Researcher: The surface the binder covers is one face of a helix-turn-helix protein from Coprococcus catus, a fold best known for binding DNA. It takes in parts of several helices and the loops between them. The binder is a 75-residue minibinder.

Target sequence: MNERRIELEGEIERMKQRLSYNIKRYRKLSRVSQQALADMCGLHRTYISDLENAKCNPTLSVMMVLADCLNVQLEDLLKE

Starting binder sequence: MSEEEYEEEMKEILEEIRRQPELARAVVLQAKMTGMYRRARELVLEFIRENPGNPELVEGLRKALETIDRLIAEQ

Computed backbone of the complex, before any changes:
Amino acid sequence: MNERRIELEGEIERMKQRLSYNIKRYRKLSRVSQQALADMCGLHRTYISDLENAKCNPTLSVMMVLADCLNVQLEDLLKE
Amino acid sequence: MSEEEYEEEMKEILEEIRRQPELARAVVLQAKMTGMYRRARELVLEFIRENPGNPELVEGLRKALETIDRLIAEQ
């Protein structure tokens, strides 16, 4: 039994939710579609959709590219 | 999009930002999508002048302007 792993998995899920929330806020306020954001970042639209629904665990590289595309700091995407 | 349509949309975005100043950088993404950097800069500056008593808004929009100015210089 590994309670520490279960706790860490919970923290990962919370981080994925924060990422989802912040990506949606910036994108929607900017009036940019998921497809347009994907095109700007060189990502697939379905990947943007999965991120916004907290369905994937993105790599550090993807998070850095996304932050650059959104013109925010990576920290801004992870804030509560 | 026409310049008039762009101005109307940006004004709507700026009004939403007034209510959520932490999202001020959204104007940069909109400017990148449309390519309307100089007009975005003008509209943001005008909005700042219209809202002098809101320091969080002004700070956020000034940082957005720094990014817009850098993108203009890269043209």

What does the binder hold on to there?

Modeller: Two patches. One is greasy, built from the target's L29, V32, A36, L37 and M40. The other is polar, with the target's R25 and R31 on one side and the stretch D68 to V72 on the other. In the starting design, helix 1 of the binder lays I13 and I17 against the target's L29, while E16 forms a salt bridge with the target's R31. L23, in the loop after helix 1, touches the target's R25, Y26 and L29. Helix 2 brings A26, V28, L29, K32 and M33 across the middle. All of this is modelled: each effect comes from comparing how well a structure predictor rates the interface of one design against another, and nothing has been measured.

Researcher: Start with V28→N, on helix 2 of the binder. How does that variant compare with the starting design?

Modeller: It is much less likely to bind, by the model, so the starting design remains the current lead. V28 rests against the target's N71. With asparagine, the complex is no longer placed with confidence, so no new contact can be read. A likely reason is the loss of hydrophobic surface in the middle of the helix.

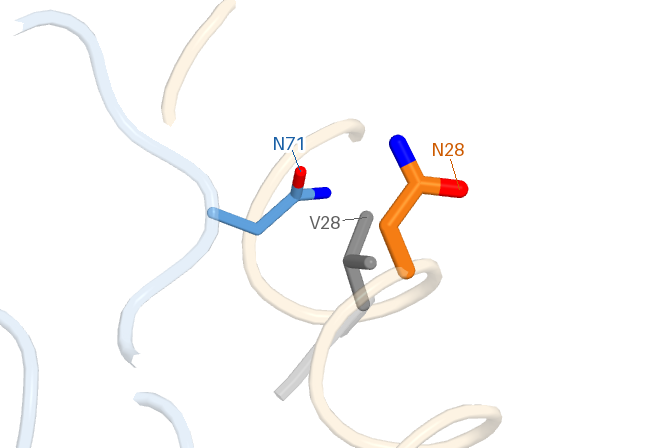
Close-up of V28→N beside the target's N71, with the old side chain in gray, the new one in orange and the target in blue. Throughout, dashed lines are the polar contacts of just the one model drawn; the text counts only contacts that most of the models share.

Researcher: Next, three replacements at once: E16→F on helix 1, with L29→R and K32→E on helix 2.

Modeller: That variant is predicted to bind far worse, and the current lead stays. Before the change, E16 pairs with the target's R31, L29 sits among the target's S30, V32 and M40, and K32 hydrogen-bonds to the target's N71. Afterwards the model has no trustworthy placement for any of the three. Putting a charge into a greasy pocket, as L29→R does, is a plausible problem, but the three effects can't be separated.

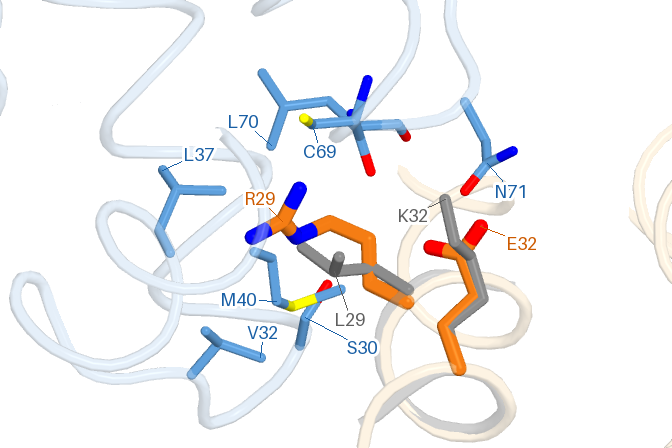
Close-up of L29→R and K32→E, laid onto the earlier design's pose, with the target's S30, V32, L37, M40, C69, L70 and N71.

Researcher: Q30→R, also on helix 2?

Modeller: This one is more likely to bind, by the model, and becomes the current lead. Q30 comes near the target's S30 without gripping anything. R30 hydrogen-bonds to the backbone of the target's R31 and lies against that residue. Elsewhere, the binder's Q20 gains a hydrogen bond to the target's R25, and T67 now touches N71. The longer side chain probably helps by reaching a backbone that glutamine misses.

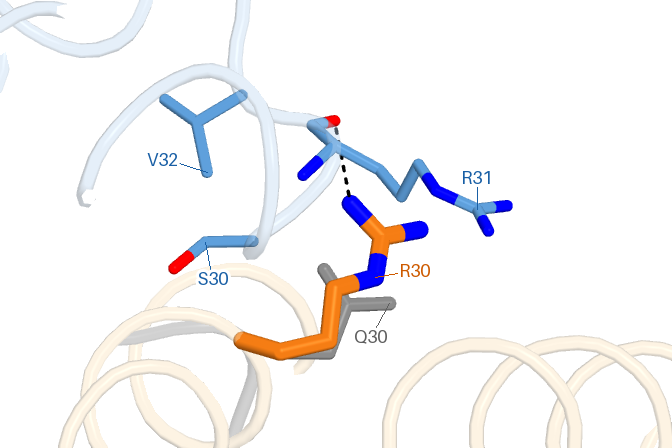
Close-up of Q30→R with the target's S30, R31 and V32.

Researcher: With R30 in place, what does R25→S do at the start of helix 2?

Modeller: The variant is predicted to bind better, so serine is carried forward in the new current lead. The binder's R25 hydrogen-bonds to the backbone of the target's N71 and rests on V72. S25 hydrogen-bonds to the backbone of L70 instead and touches N71, while T67 loses its contact with N71. One backbone hydrogen bond replaces another, so the contacts explain little. Perhaps the smaller side chain simply fits this spot more easily.

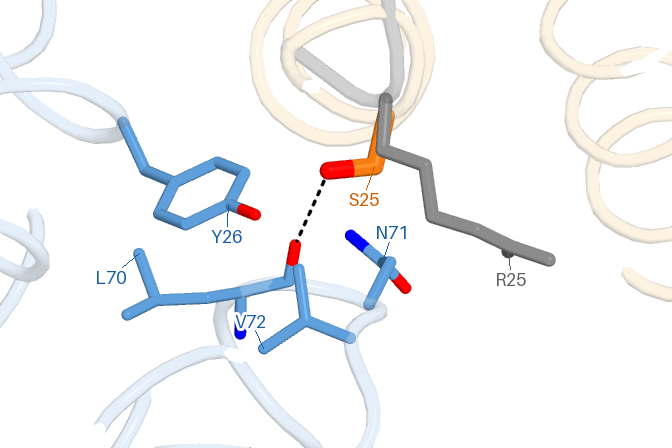
Close-up of R25→S with the target's Y26, L70, N71 and V72.

Researcher: Now back to position 30, with R30→A.

Modeller: It is less likely to bind, by the model, and the current lead keeps its arginine. Alanine gives up the hydrogen bond to the backbone of the target's R31 and touches only S30. Helix 1 picks up some contacts: I13 meets S30, I17 meets L29, and E16 pairs with R31. In the prediction these don't make up for the loss, presumably because alanine is too short and has no polar group to offer.

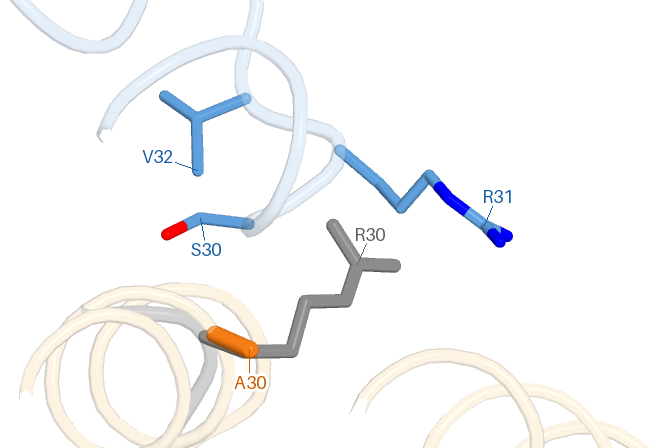
Close-up of R30→A with the target's S30, R31 and V32.

Researcher: Another triple: Q20→N and E22→Q in the loop, plus V28→L on helix 2.

Modeller: Together they are predicted to bind far worse, so none is kept. Yet most contacts survive. N20 still hydrogen-bonds to the target's R25, L28 still touches N71, and the backbone of residue 22 still hydrogen-bonds to Y26. What disappears is the salt bridge between E22 and the target's R25, since glutamine has no charge. That seems a small loss for so large a drop, and the variant can't say which replacement is responsible.

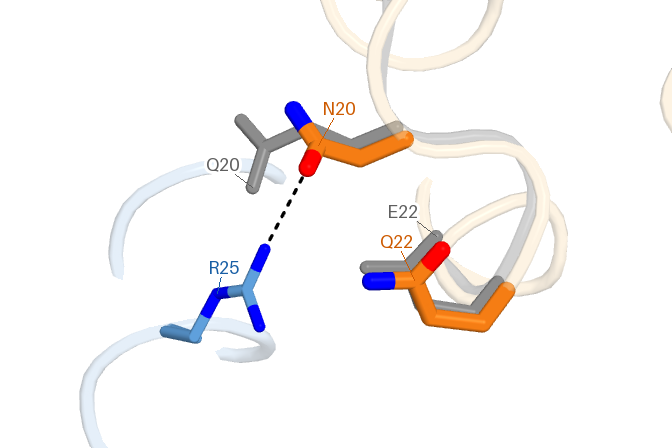
Close-up of E22→Q and Q20→N with the target's R25.

Researcher: What about I13→D, on helix 1?

Modeller: That is much less likely to bind, by the model, and the current lead is unchanged. I13 lies against the target's L29 and R31. D13 still touches L29 and gains a salt bridge with R31, which looks attractive on paper. But the binder's R30 loses its hydrogen bond to the backbone of R31 and is left close to that residue's like charge. The likely lesson is that a new salt bridge doesn't repay the loss of a greasy side chain here.

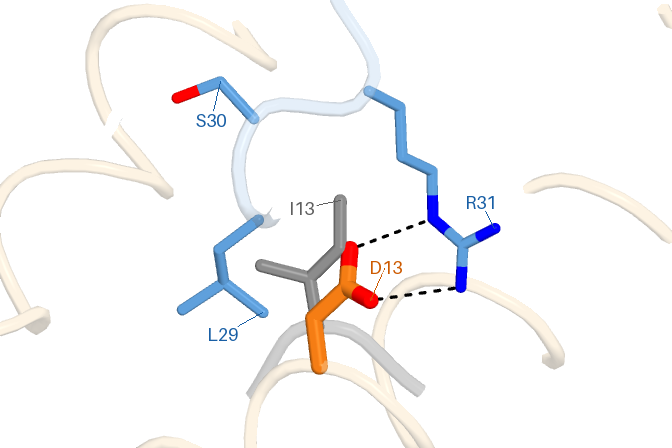
Close-up of I13→D with the target's L29, S30 and R31.

Researcher: And L23→I, in the loop? The two side chains have the same number of atoms.

Modeller: Even so, the variant is predicted to bind far worse, and L23 stays. I23 touches the same target residues as before, R25, Y26 and L29. The listed losses are elsewhere: I13 no longer meets R31, and A26 no longer meets S30. Isoleucine's different branching may disturb the fit, but the contacts don't fully account for the size of the drop.

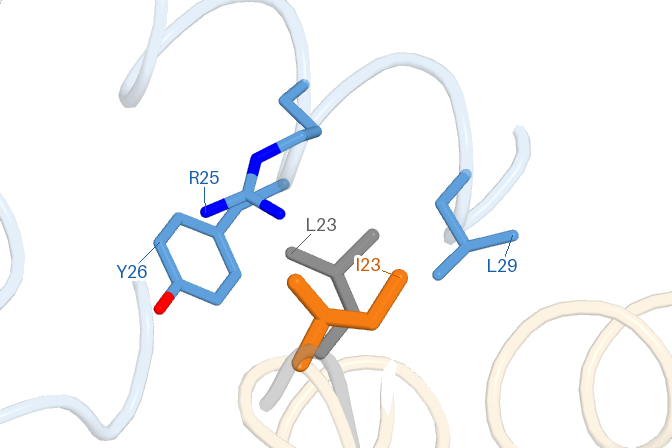
Close-up of L23→I with the target's R25, Y26 and L29.

Researcher: L29→F, then, in the middle of helix 2?

Modeller: It is much less likely to bind, by the model, so the current lead keeps the binder's L29. Counting neighbors would suggest the opposite: F29 keeps the target's S30, V32 and M40 and adds L37 and L70. At the same time, S25 loses its hydrogen bond to the backbone of L70. The ring is probably too bulky for this pocket and pushes nearby contacts out of place.

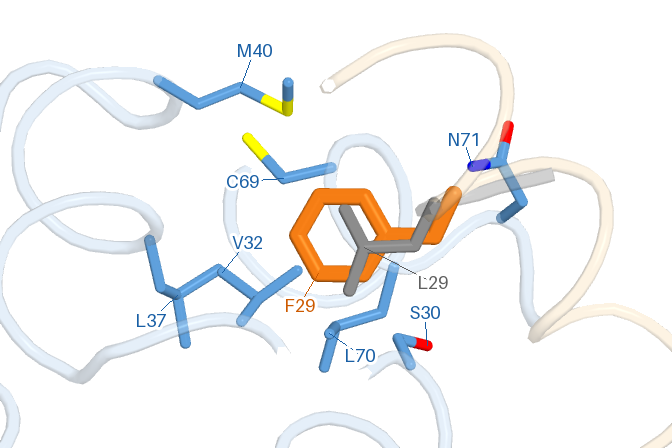
Close-up of L29→F with the target's S30, V32, L37, M40, C69, L70 and N71.

Researcher: Three replacements again: M10→F on helix 1, L23→F in the loop and I68→L on helix 4.

Modeller: The combined variant is predicted to bind better, and all three go into the new current lead. Residues 10 and 68 have no lasting contact with the target before or after. F23 touches the target's R25, Y26 and L29, just as leucine does. Elsewhere, the binder's L29 reaches the target's L37, and K32 gains N71 and a hydrogen bond to the backbone of D68. In exchange, I13 loses L29, and E22 loses both its salt bridge with R25 and its backbone hydrogen bond to Y26. An aromatic ring next to the target's Y26 is a reasonable guess at the benefit, but no variant isolates it.

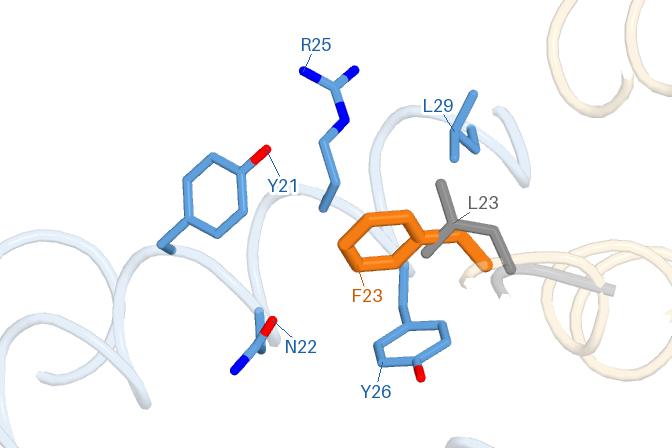
Close-up of L23→F with the target's Y21, N22, R25, Y26 and L29.

Researcher: Next is Q20→E, in the loop, facing a positive residue of the target.

Modeller: There is essentially no change in how likely it is to bind, by the model, so glutamine stays. Q20 hydrogen-bonds to the target's R25 and touches L29. E20 forms a salt bridge with R25 and lies against it, but the binder's L29 loses its contact with the target's L37. Either side chain can answer the arginine, which may be why the result is level.

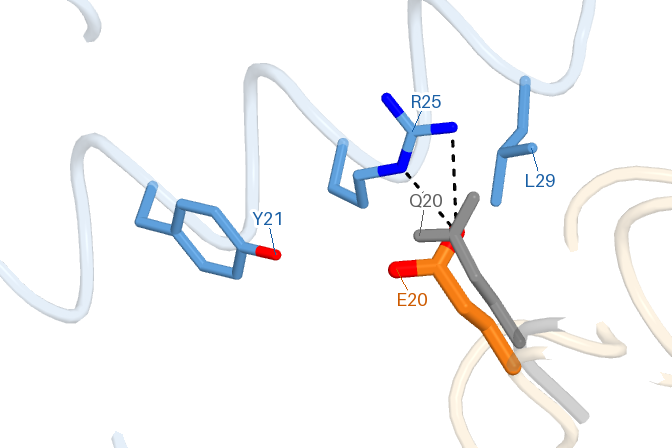
Close-up of Q20→E with the target's Y21, R25 and L29.

Researcher: M33→Y, further along helix 2?

Modeller: This variant is more likely to bind, by the model, and becomes the current lead. The contacts look the same on paper: M33 and Y33 both rest against the target's V32 and A36. So the list doesn't explain the gain. Tyrosine's larger, aromatic surface may cover those two greasy residues better.

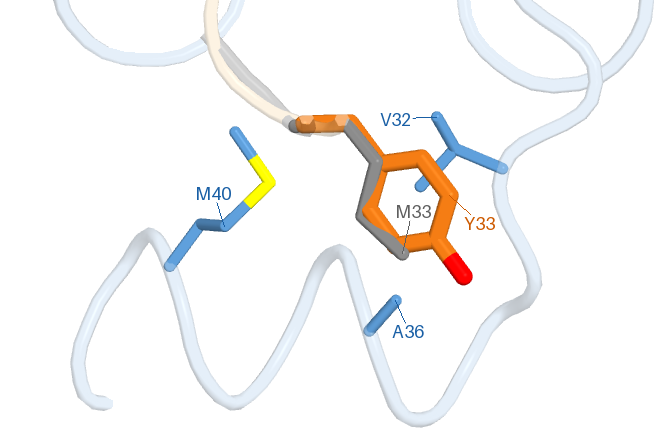
Close-up of M33→Y with the target's V32, A36 and M40.

Researcher: Does Q20→E behave differently now that Y33 is there?

Modeller: No, it is again predicted to bind about as well as the current lead, and it isn't carried forward. The hydrogen bond from Q20 to the target's R25 becomes a salt bridge from E20, with some added contact. The same swap of one polar partner for another probably explains the tie.

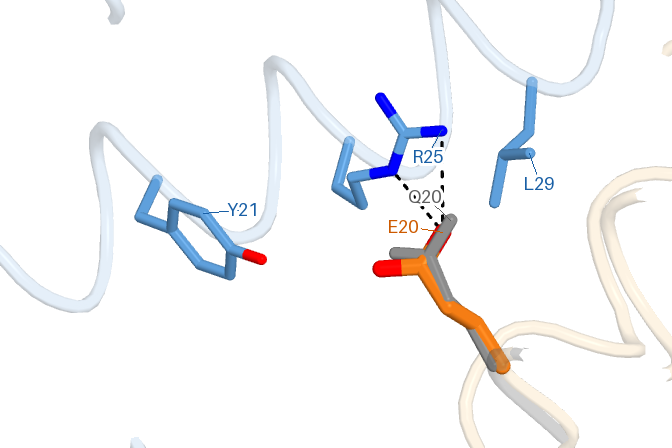
Close-up of Q20→E, in the design carrying Y33, with the target's Y21, R25 and L29.

Researcher: K11→R, on helix 1?

Modeller: The model sees no real difference in binding, and lysine stays. Neither side chain holds a lasting contact with the target, and both are positive, so little would be expected to shift.

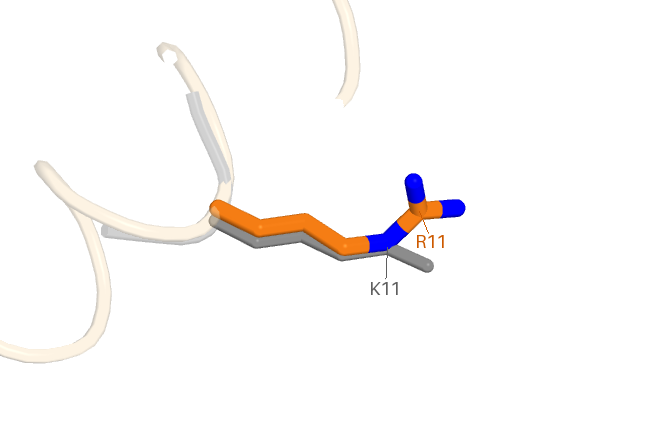
Close-up of K11→R, with no target residue close enough to be drawn.

Researcher: And T67→D, on helix 4?

Modeller: It is about as likely to bind as the current lead, by the model, so threonine remains. T67 rests against the target's N71, whereas D67 hardly meets it, and K32 loses its own contact with N71. Since the prediction holds level without them, these contacts at the edge probably carry little weight.

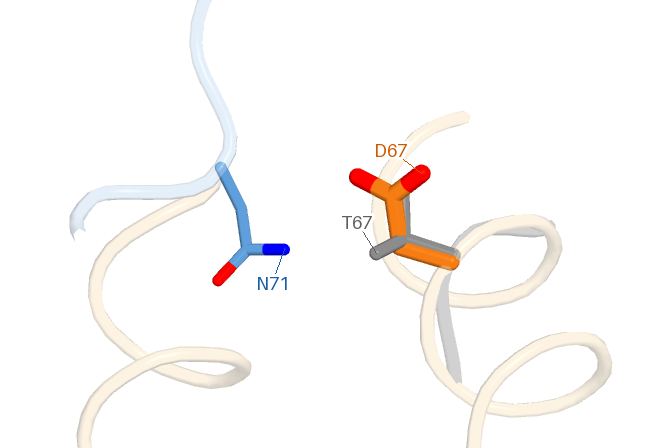
Close-up of T67→D with the target's N71.

Researcher: Position 30 once more, this time R30→D.

Modeller: That variant is predicted to bind far worse, and the current lead keeps R30. The arginine hydrogen-bonds to the backbone of the target's S30 and R31 and touches S30. With aspartate, the model can't place the complex with confidence. Aspartate is shorter and has the opposite charge, so it is unlikely to stand in for arginine's reach.

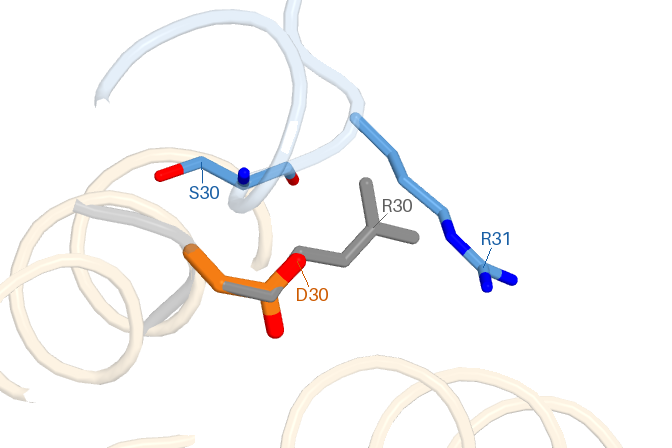
Close-up of R30→D, laid onto the earlier design's pose, with the target's S30 and R31.

Researcher: E74→Q, near the end of helix 4?

Modeller: Its predicted binding is practically unchanged, so E74 stays. Neither side chain has a lasting contact with the target, which fits a result where removing the charge makes no difference.

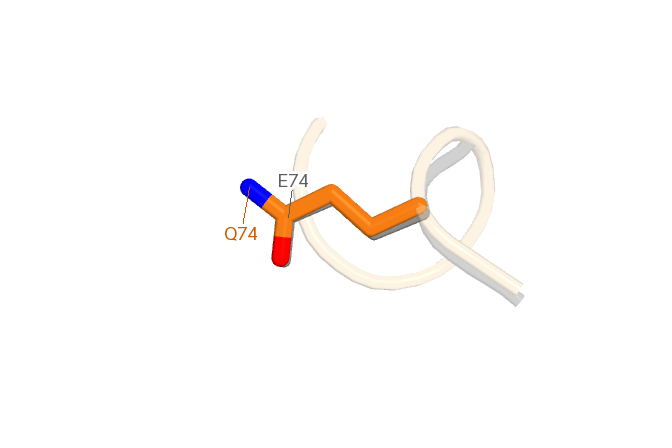
Close-up of E74→Q, with no target residue close enough to be drawn.

Researcher: Which design comes out on top, then?

Modeller: The one with M10→F, L23→F, R25→S, Q30→R, M33→Y and I68→L. By the model it is much more likely to bind than the starting design, and its interface is predicted with confidence.

Best binder sequence: MSEEEYEEEFKEILEEIRRQPEFASAVVLRAKYTGMYRRARELVLEFIRENPGNPELVEGLRKALETLDRLIAEQ

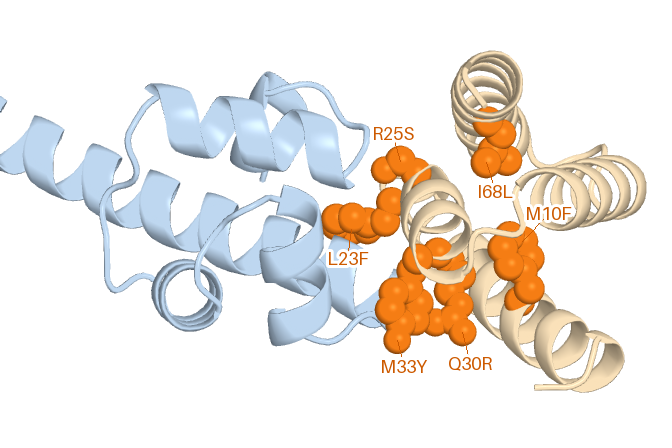
The whole complex, target in pale blue and binder in pale orange, with the side chains that differ from the start shown as orange spheres.

Researcher: So what does this target want from a binder?

Modeller: The predictions favor a greasy core with polar contacts around it. At the center, the binder's L29 sits among the target's S30, V32, L37 and M40. Leucine is favored there over phenylalanine, and arginine did badly as part of a triple. Position 33 favors a broad aromatic side chain over the target's V32 and A36. Position 13 should stay greasy, even though an acid there can pair with the target's R31.

Researcher: And the loop and the polar side?

Modeller: At position 23, leucine is favored over isoleucine. Phenylalanine looks promising against the target's Y26 and L29, though it was tried only alongside two other replacements. Position 30 wants a long side chain that can hydrogen-bond to the backbone of the target's S30 and R31. Arginine does that, while alanine and aspartate are both predicted to be worse. Serine suits position 25, next to the target's L70. Position 20 needs a polar partner for the target's R25, and glutamine and glutamate serve equally well.

Researcher: What should a designer avoid?

Modeller: Avoid asparagine at position 28, where valine is favored; leucine there remains unresolved, because it was tried only in a losing triple. Don't expect much from single changes at positions 11, 67 or 74. And don't judge a replacement by its number of contacts alone: F29 adds neighbors and is predicted to be far worse, while Y33 adds none and is predicted to be better.